# Side-chain changes at a nanobody interface with a Weissella confusa lipid kinase

The surface this nanobody covers centers on a helix that is polar at one end and largely aliphatic at the other. It belongs to a diacylglycerol/lipid kinase family protein from Weissella confusa, and the sequence may represent only one domain.

Target: MAKKMHYTFFVNPAARSGKSMVVWGEVEQFLKSTGVAFDSRLSTAPGELRKWAYQYAKYEDSADRQLVVVGGDGSLNEVINGLLLIQKEVSHWLIFQRDQETILHVLTVSQGRL

Starting nanobody: QVQLQESGGGLVQAGGSLRLSCAASGTTSNIFYKGWYRQAPGKERELVASILSSGTTDYADSVKGRFTISRDNAKNTVYLQMNSLKPEDTAVYYCAVLRISFSGGIKAKAYWGQGTQVTVSS

Predicted complex (target, then binder):
């Protein structure tokens, strides 16, 4: 069996003029087809990603979890700013800005973890 | 392994200015986030300002209009220009960077400097 990582996705569906929702759709389809454990949160307002990142870093993060951001530069900046209020010096973060192909590649490699 | 060294702190009168610098050395490829945080005695660490490799910035509300983050990518250095300083800005200021590692996938590691003291007297 593959390693038991749980992926949490923070998604800003309005980012990049709506392209982030398309990216998320393809990533979600891949996750469901492979049985990878995941959850997702789709933002609806500025500042939500920062609050979720703070809560994630404080209460949810663990060695068996990885965080993925689907959005643009502003979304990424919000998430990082929230994480770094809490986060220790080393973290298992996955940070994506744009490309579903890149996200899918990383998920494939992470499941195979060499 | 990124080493960060802050400089430019010190004692300044209220209303004055300081410019902080943070120089990165070591494995500096793929740094995509640089930020300044501060922590006053007895308080939690807080965001001051951040900048992505794209140039996108963010600021804490308490410093907007007074502080400016900037960078010099050729020198692997991030700056914080602090104007109109107030006693409330007194803190240890830390720089942080995130670096993407390509070995083993897309992961980001945070690196922190040791901090520089800023003291604003009234």
């Amino acid at each position: 069996m593959a390693k038991k990582m749980h992926y949490t996705f923070f998604v800003n569906p309005a980012a990049r003029s709506g392209k982030s929702m398309v990216v998320w759709g393809e990533v979600e389809q891949f996750l469901k087809s492979t049985g990878v454990a995941f959850d997702s949160r789709l933002s609806t307002a500025p500042g939500e990603l920062r609050k979720w990142a703070y809560q994630y870093a404080k209460y949810e993060d663990s060695a068996d979890r990885q965080l993925v951001v689907v959005g643009g530069d502003g979304s990424l900046n919000e998430v990082i700013n929230g994480l770094l209020l809490i986060q220790k010096e080393v973290s298992h973060w996955l940070i994506f800005q744009r490309d579903q192909e890149t996200i899918l590649h990383v998920l494939t490699v992470s499941q195979g973890r060499l | 392994q990124v080493q960060l060294q802050e400089s430019g702190g010190g004692l300044v009168q209220a209303g004055g200015s300081l410019r902080l610098s943070c120089a990165a050395s070591g494995t500096t490829s793929n740094i995509f986030y640089k930020g300044w945080y501060r922590q006053a005695p007895g308080k939690e660490r807080e965001l001051v300002a951040s900048i992505l490799s794209s140039g996108t910035t963010d600021y804490a509300d308490s410093v907007k209009g007074r502080f400016t983050i900037s960078r010099d990518n050729a020198k692997n250095t991030v700056y914080l220009q602090m104007n109109s300083l107030k006693p409330e800005d007194t803190a240890v200021y830390y720089c942080a960077v995130l670096r993407i590692s390509f070995s083993g996938g897309i992961k980001a590691k945070a690196y922190w400097g040791q901090g520089t003291q800023v003291t604003v007297s009234s």

All structures and changes in binding are computed predictions, and none has been checked by measurement. Numbering is sequential along each chain and follows no antibody scheme. Residues belong to the binder unless identified as the target's.

Each round mutates the best design so far, called the baseline. Mutations come in pairs, so neither can be assigned the outcome alone.

## The CDR loops along the target helix

Round 1 combines Leu52Ile in CDR2 with Ala110Gln in CDR3. Leu52 rests against target Asp73, Leu76 and Asn77, while Ala110 only grazes target Leu84 and Glu89. The predicted effect on binding is an improvement, and both mutations are carried forward. Ile52 keeps the contacts with target Asp73 and Asn77, Gln110 lies against target Leu84, and Ile106 and Trp112 pick up target Leu94 and Gln87, respectively. The wider coverage may outweigh the loss of Leu98's contact with target Leu84.

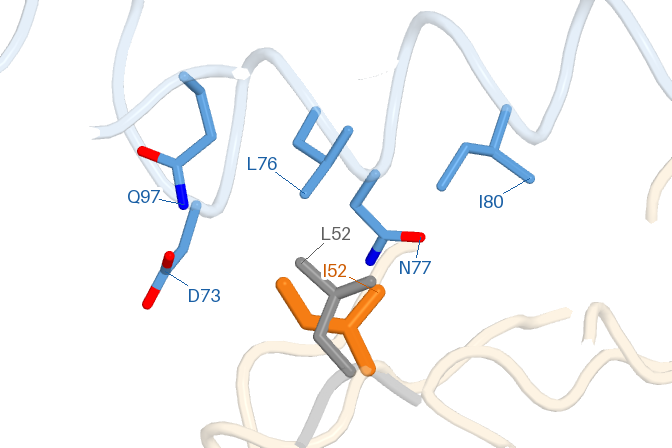
Leu52Ile near target Asp73, Leu76 and Asn77, with the old side chain gray, the new one orange and target residues blue. These views use one predicted model apiece and draw its polar contacts as dashes; only those that persist from model to model count as bonds in the text.

Round 2 introduces Phe102Pro and Gly105Phe at CDR3 positions with no steady target contact. The pair is a predicted winner for binding and joins the baseline. Pro102 still makes no lasting contact, but Phe105 meets target Val106. The ring plausibly buries additional hydrophobic surface, and proline may stiffen the loop.

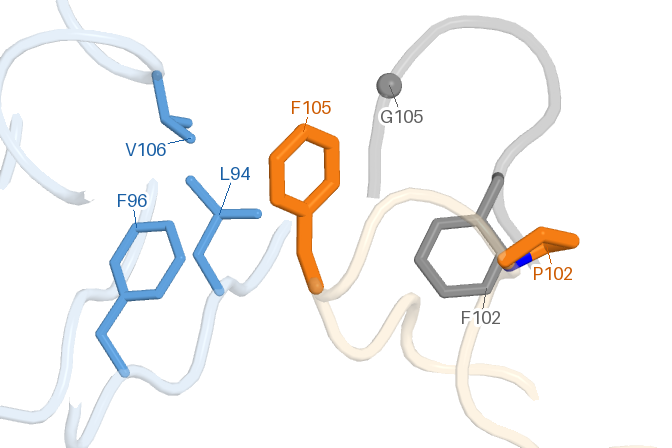
Gly105Phe and Phe102Pro with target Leu94, Phe96 and Val106, the old binder overlaid on the new pose.

Round 3 tests Tyr33Phe and Ile52Arg. Tyr33 in CDR1 lies across target Ile80, Asn81 and Leu84 and hydrogen-bonds to that asparagine, while Ile52 contacts target Asp73 and Asn77. The mutations greatly weaken predicted binding and are discarded. The variant cannot be placed reliably on the target, so any explanation is tentative: phenylalanine lacks the bonding hydroxyl, and arginine may be too long despite the nearby acid.

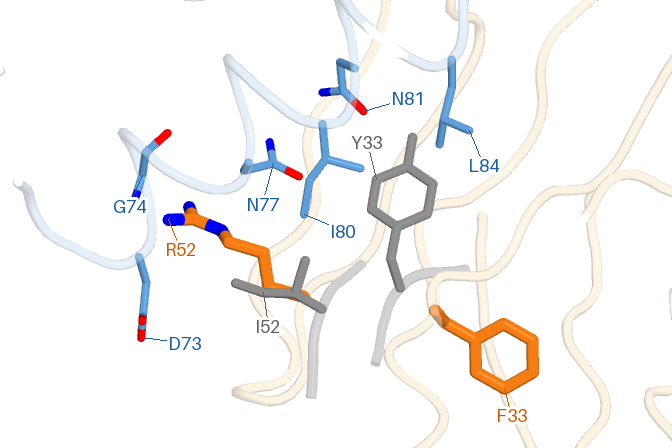
Tyr33Phe and Ile52Arg near target Asp73, Asn77, Ile80, Asn81 and Leu84.

## The polar face of the helix

Round 4 pairs Ser50Asn with Gly104Arg. Ser50 in CDR2 hydrogen-bonds to target Asn77 and Asn81, and Gly104 in CDR3 brushes target Ile95. Binding is predicted to fall below the baseline, which stays in place. Asn50 retains those bonds and Arg104 reaches target His105. However, Ser54 and Thr56 release target Asp73, and Asp58 loses its bond to target Asn81, suggesting that CDR2 sits less well.

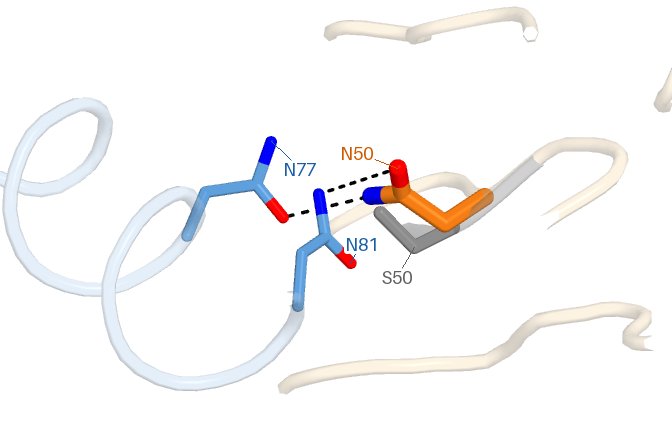
Ser50Asn beside target Asn77 and Asn81.

Round 5 makes Phe32Asp and Ser50Ala. Phe32 in CDR1 covers target Leu76 and Ile80, and Ser50 bridges the target's Asn77 and Asn81. The variant's modelled grip is looser, and it is set aside. Asp32 finds no steady partner, and Ala50 scarcely reaches the asparagines. Giving up both hydrophobic cover and a bonding hydroxyl probably explains the decline.

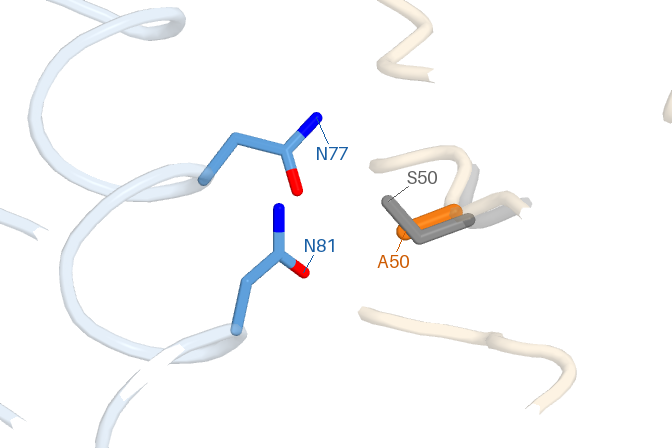
Ser50Ala beside target Asn77 and Asn81.

Round 6 applies Phe32Leu and Ser50Asn to the same residues, which engage target Leu76 and Ile80, and target Asn77 and Asn81, respectively. The computed effect on binding is a reduction, so neither is kept. Both replacements preserve their partners, and Thr56 even gains a hydrogen bond to target Asp73. The contacts do not explain this result.

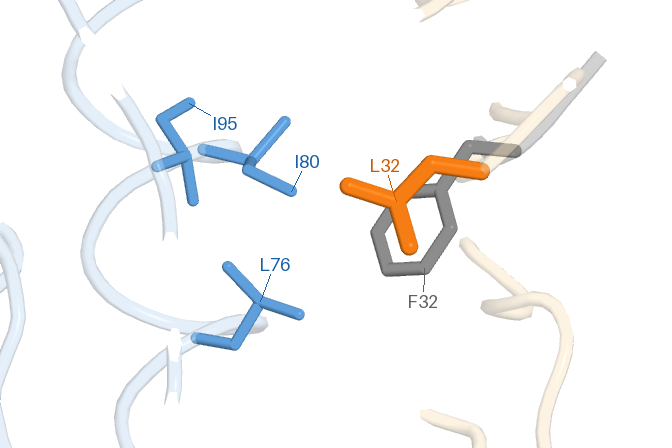
Phe32Leu near target Leu76, Ile80 and Ile95.

Round 7 combines Ser54Ala with Leu98Asn. Ser54 hydrogen-bonds to target Asp73, and Leu98 in CDR3 sits against target Ile80 and Trp93. This pair is a heavy loser in predicted binding and is dropped. No dependable pose emerges, perhaps because a hydrogen bond is removed just as a polar amide enters a hydrophobic patch.

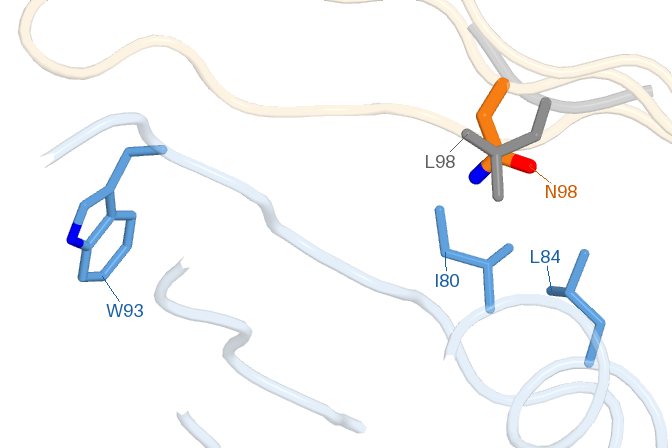
Leu98Asn near target Ile80, Leu84 and Trp93.

Round 8 tests Ser50Thr and Ser54Arg, replacing the serines that bond to target Asn77 and Asn81 and to target Asp73, respectively. The mutations sharply weaken modelled binding and are not retained. Thr50 keeps only the bond to target Asn77, and Thr56 leaves target Asp73. Arg54 forms a salt bridge with that aspartate but also approaches target Arg98, where repulsion may offset the attraction.

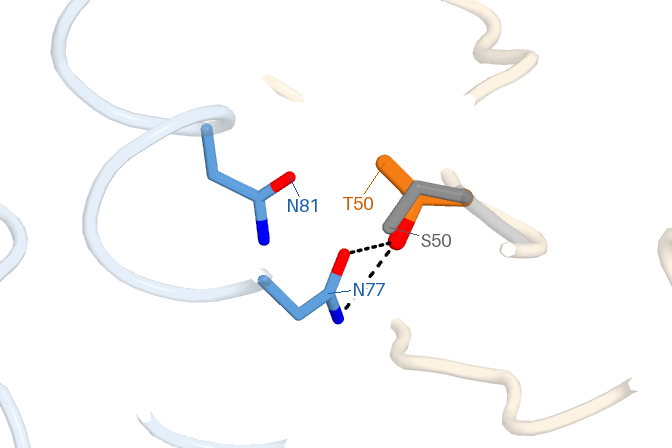
Ser50Thr beside target Asn77 and Asn81.

Round 9 couples Ser50Thr with Gly104Tyr, at the serine bonded to target Asn77 and Asn81 and the glycine skimming target Ile95. Predicted binding is far below the baseline, which is unchanged. Thr50 hardly meets either asparagine, Tyr104 merely grazes target Gln97, and Thr56 and Asp58 lose contacts with the helix. Together with round 8, this suggests that threonine's extra methyl group fits poorly here.

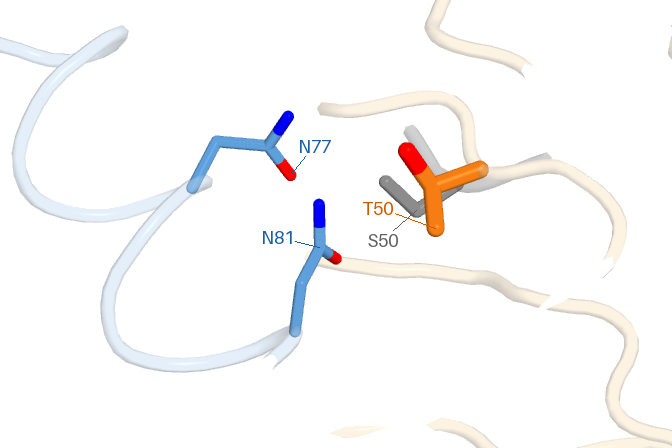
Ser50Thr with target Asn77 and Asn81.

## CDR2, CDR3 and the target beyond the helix

Round 10 introduces Thr57Tyr and Gln110Met. Thr57 in CDR2 lightly contacts target Asn77, while Gln110 rests on target Leu84 and hydrogen-bonds to the target backbone at Ile86 and Lys88. The variant's predicted grip is much looser, and it is discarded. Tyr57 has no steady partner, and Met110 contacts target Leu84 and Val90 but cannot replace the amide's bonds. Thr56 and Asp58 also lose helix contacts. These losses apparently outweigh new interactions, including a salt bridge from framework Glu44 to target Lys58.

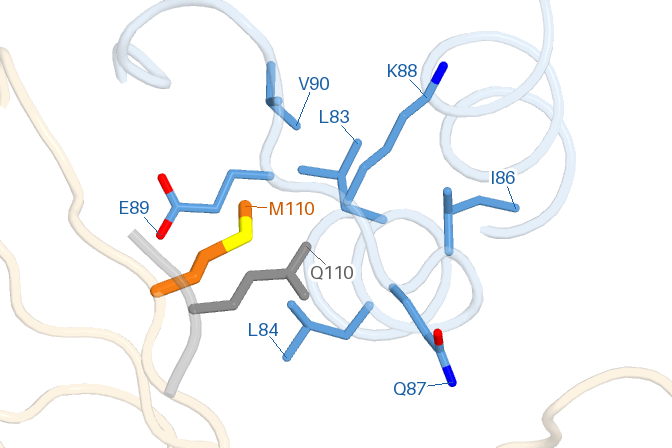
Gln110Met near target Leu84, Ile86, Lys88 and Val90.

Round 11 makes Ser50Arg and Phe105Gln, where the old residues bond to target Asn77 and Asn81 and contact target Val106, respectively. The predicted effect is a large reduction in binding, and the baseline stands. The binding position becomes uncertain. Arginine may crowd the helix, and glutamine is probably a poorer partner for valine than the ring.

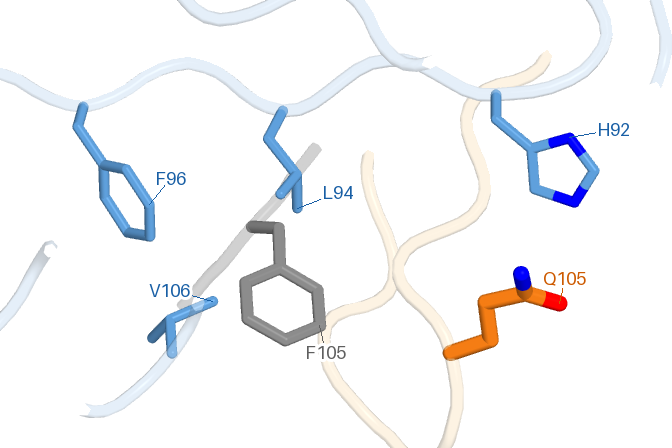
Phe105Gln near target Leu94, Phe96 and Val106, with the variant overlaid on the earlier pose.

Round 12 pairs Ile52Tyr with Lys107Trp. Ile52 lies against target Asp73 and Asn77, and Lys107 in CDR3 brushes target His92 and Trp93. The pair loses badly in computed binding and is not kept. No trustworthy complex is obtained. As in round 3, position 52 receives a larger side chain, which may not fit, although the tryptophan could also be responsible.

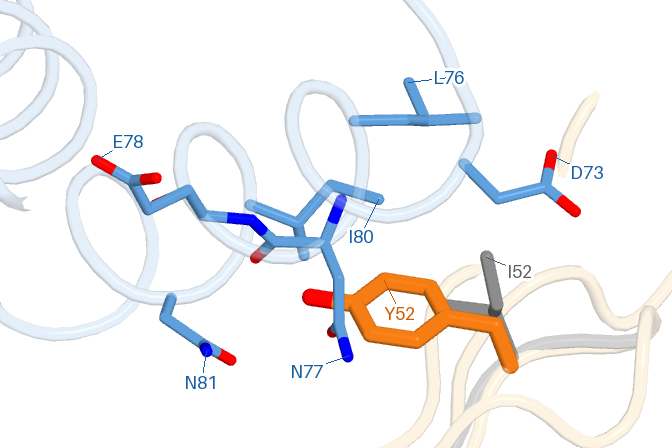
Ile52Tyr near target Asp73, Leu76 and Asn77, with the variant overlaid on the earlier pose.

Round 13 tests Lys34Thr and Ala108Asn. Lys34 in CDR1 has no steady target contact, and Ala108 in CDR3 touches target Trp93. The mutations strengthen predicted binding and enter the baseline. Thr34 likewise has no partner, but Asn108 hydrogen-bonds to the target backbone at Val90 and Ser91 and nestles against target Val90, His92 and Trp93. Ser101 and Phe105 also reach target Trp93, and Leu98 regains target Leu84. The amide plausibly fastens CDR3 to the target loop, even though Gln110 loses its bond to target Lys88.

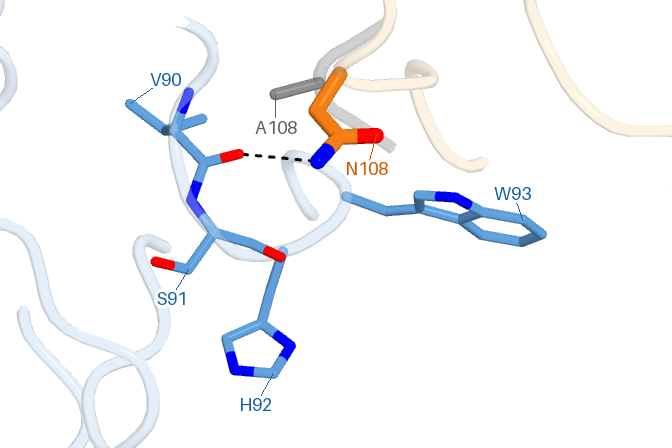
Ala108Asn beside target Val90, Ser91, His92 and Trp93.

## Around the hydrophobic face of the helix

Round 14 combines Tyr33His with Asp58Ser. Both old residues hydrogen-bond to target Asn81, and Tyr33 also covers target Ile80 and Leu84. Modelled binding is far weaker than the baseline's, so both mutations are dropped. His33 bonds to target Asn77 and Asn81 and keeps target Ile80, but loses target Leu84. Ser58 only skims the asparagines, and Ser54 and Thr56 release target Asp73. The shorter side chains seem unable to hold the same span of helix.

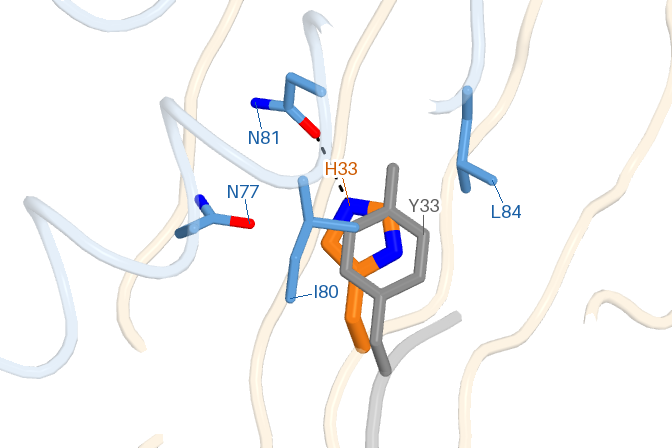
Tyr33His near target Asn77, Ile80, Asn81 and Leu84.

Round 15 introduces Ala96Tyr and Ser101Lys in CDR3. Ala96 grazes target Leu84, and Ser101 contacts target Trp93. The variant's computed grip is much looser, and it is set aside. Tyr96 presses against target Leu84, Lys101 has no steady partner, and the binder shifts. Tyr33 loses target Leu84, while Tyr37 and Ser54 lose hydrogen bonds to the helix. The added ring may wedge the binder out of position.

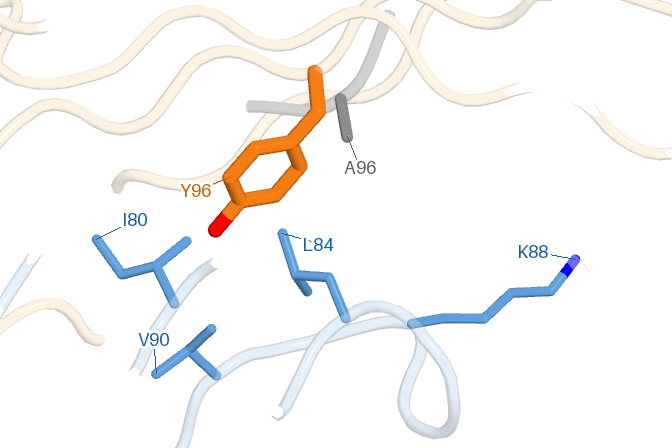
Ala96Tyr near target Ile80, Leu84, Lys88 and Val90.

Round 16 makes Phe32Pro and Gly104Asp. Phe32 covers target Leu76 and Ile80, and Gly104 brushes target Phe96. The predicted effect on binding is a reduction, and neither is carried forward. Pro32 has no lasting contact, and Asp104 only grazes target Val109 and Ser110. Although Asn108 gains target Leu94, Leu98, Ser101 and Ile106 each lose a hydrophobic partner. Reduced cover of nonpolar surface is the likely cost.

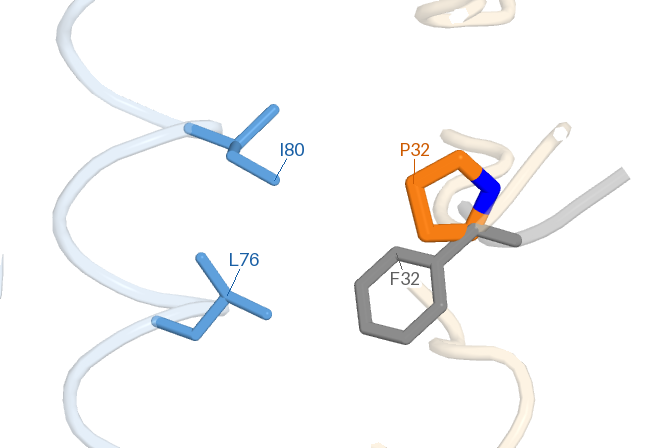
Phe32Pro near target Leu76 and Ile80.

## The resulting interface

The best design is that of round 13, carrying Lys34Thr, Leu52Ile, Phe102Pro, Gly105Phe, Ala108Asn and Ala110Gln. It is predicted to bind far better than the starting nanobody, and its interface is modelled with confidence.

Final nanobody: QVQLQESGGGLVQAGGSLRLSCAASGTTSNIFYTGWYRQAPGKERELVASIISSGTTDYADSVKGRFTISRDNAKNTVYLQMNSLKPEDTAVYYCAVLRISPSGFIKNKQYWGQGTQVTVSS

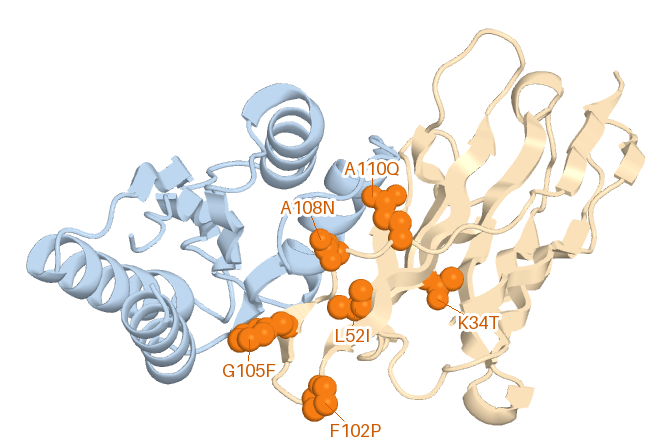
The final complex, with the target pale blue, the binder pale orange and side chains that differ from the start as orange spheres.

On the polar part of the helix, the predictions favor compact hydrogen-bonding residues: Ser50 for target Asn77 and Asn81, Ser54 for target Asp73 and Asp58 for target Asn81, with aliphatic Ile52 alongside. Target Leu76, Ile80 and Leu84 suit the hydrophobic cover of Phe32, Tyr33 and Leu98, with Tyr33 also bonding to target Asn81.

Beyond the helix, the predictions favor amides at binder positions 108 and 110 that bond to the target loop's backbone, and a ring at 105 against target Trp93, Ile95 and Val106.

Subject to the pairing of mutations, they disfavor replacing Ser50, even with threonine, adding bulk at binder positions 52 or 96, and placing arginine at 54 near target Arg98. They also argue against exchanging the hydrophobic side chains at binder positions 32, 98 and 105 for polar ones.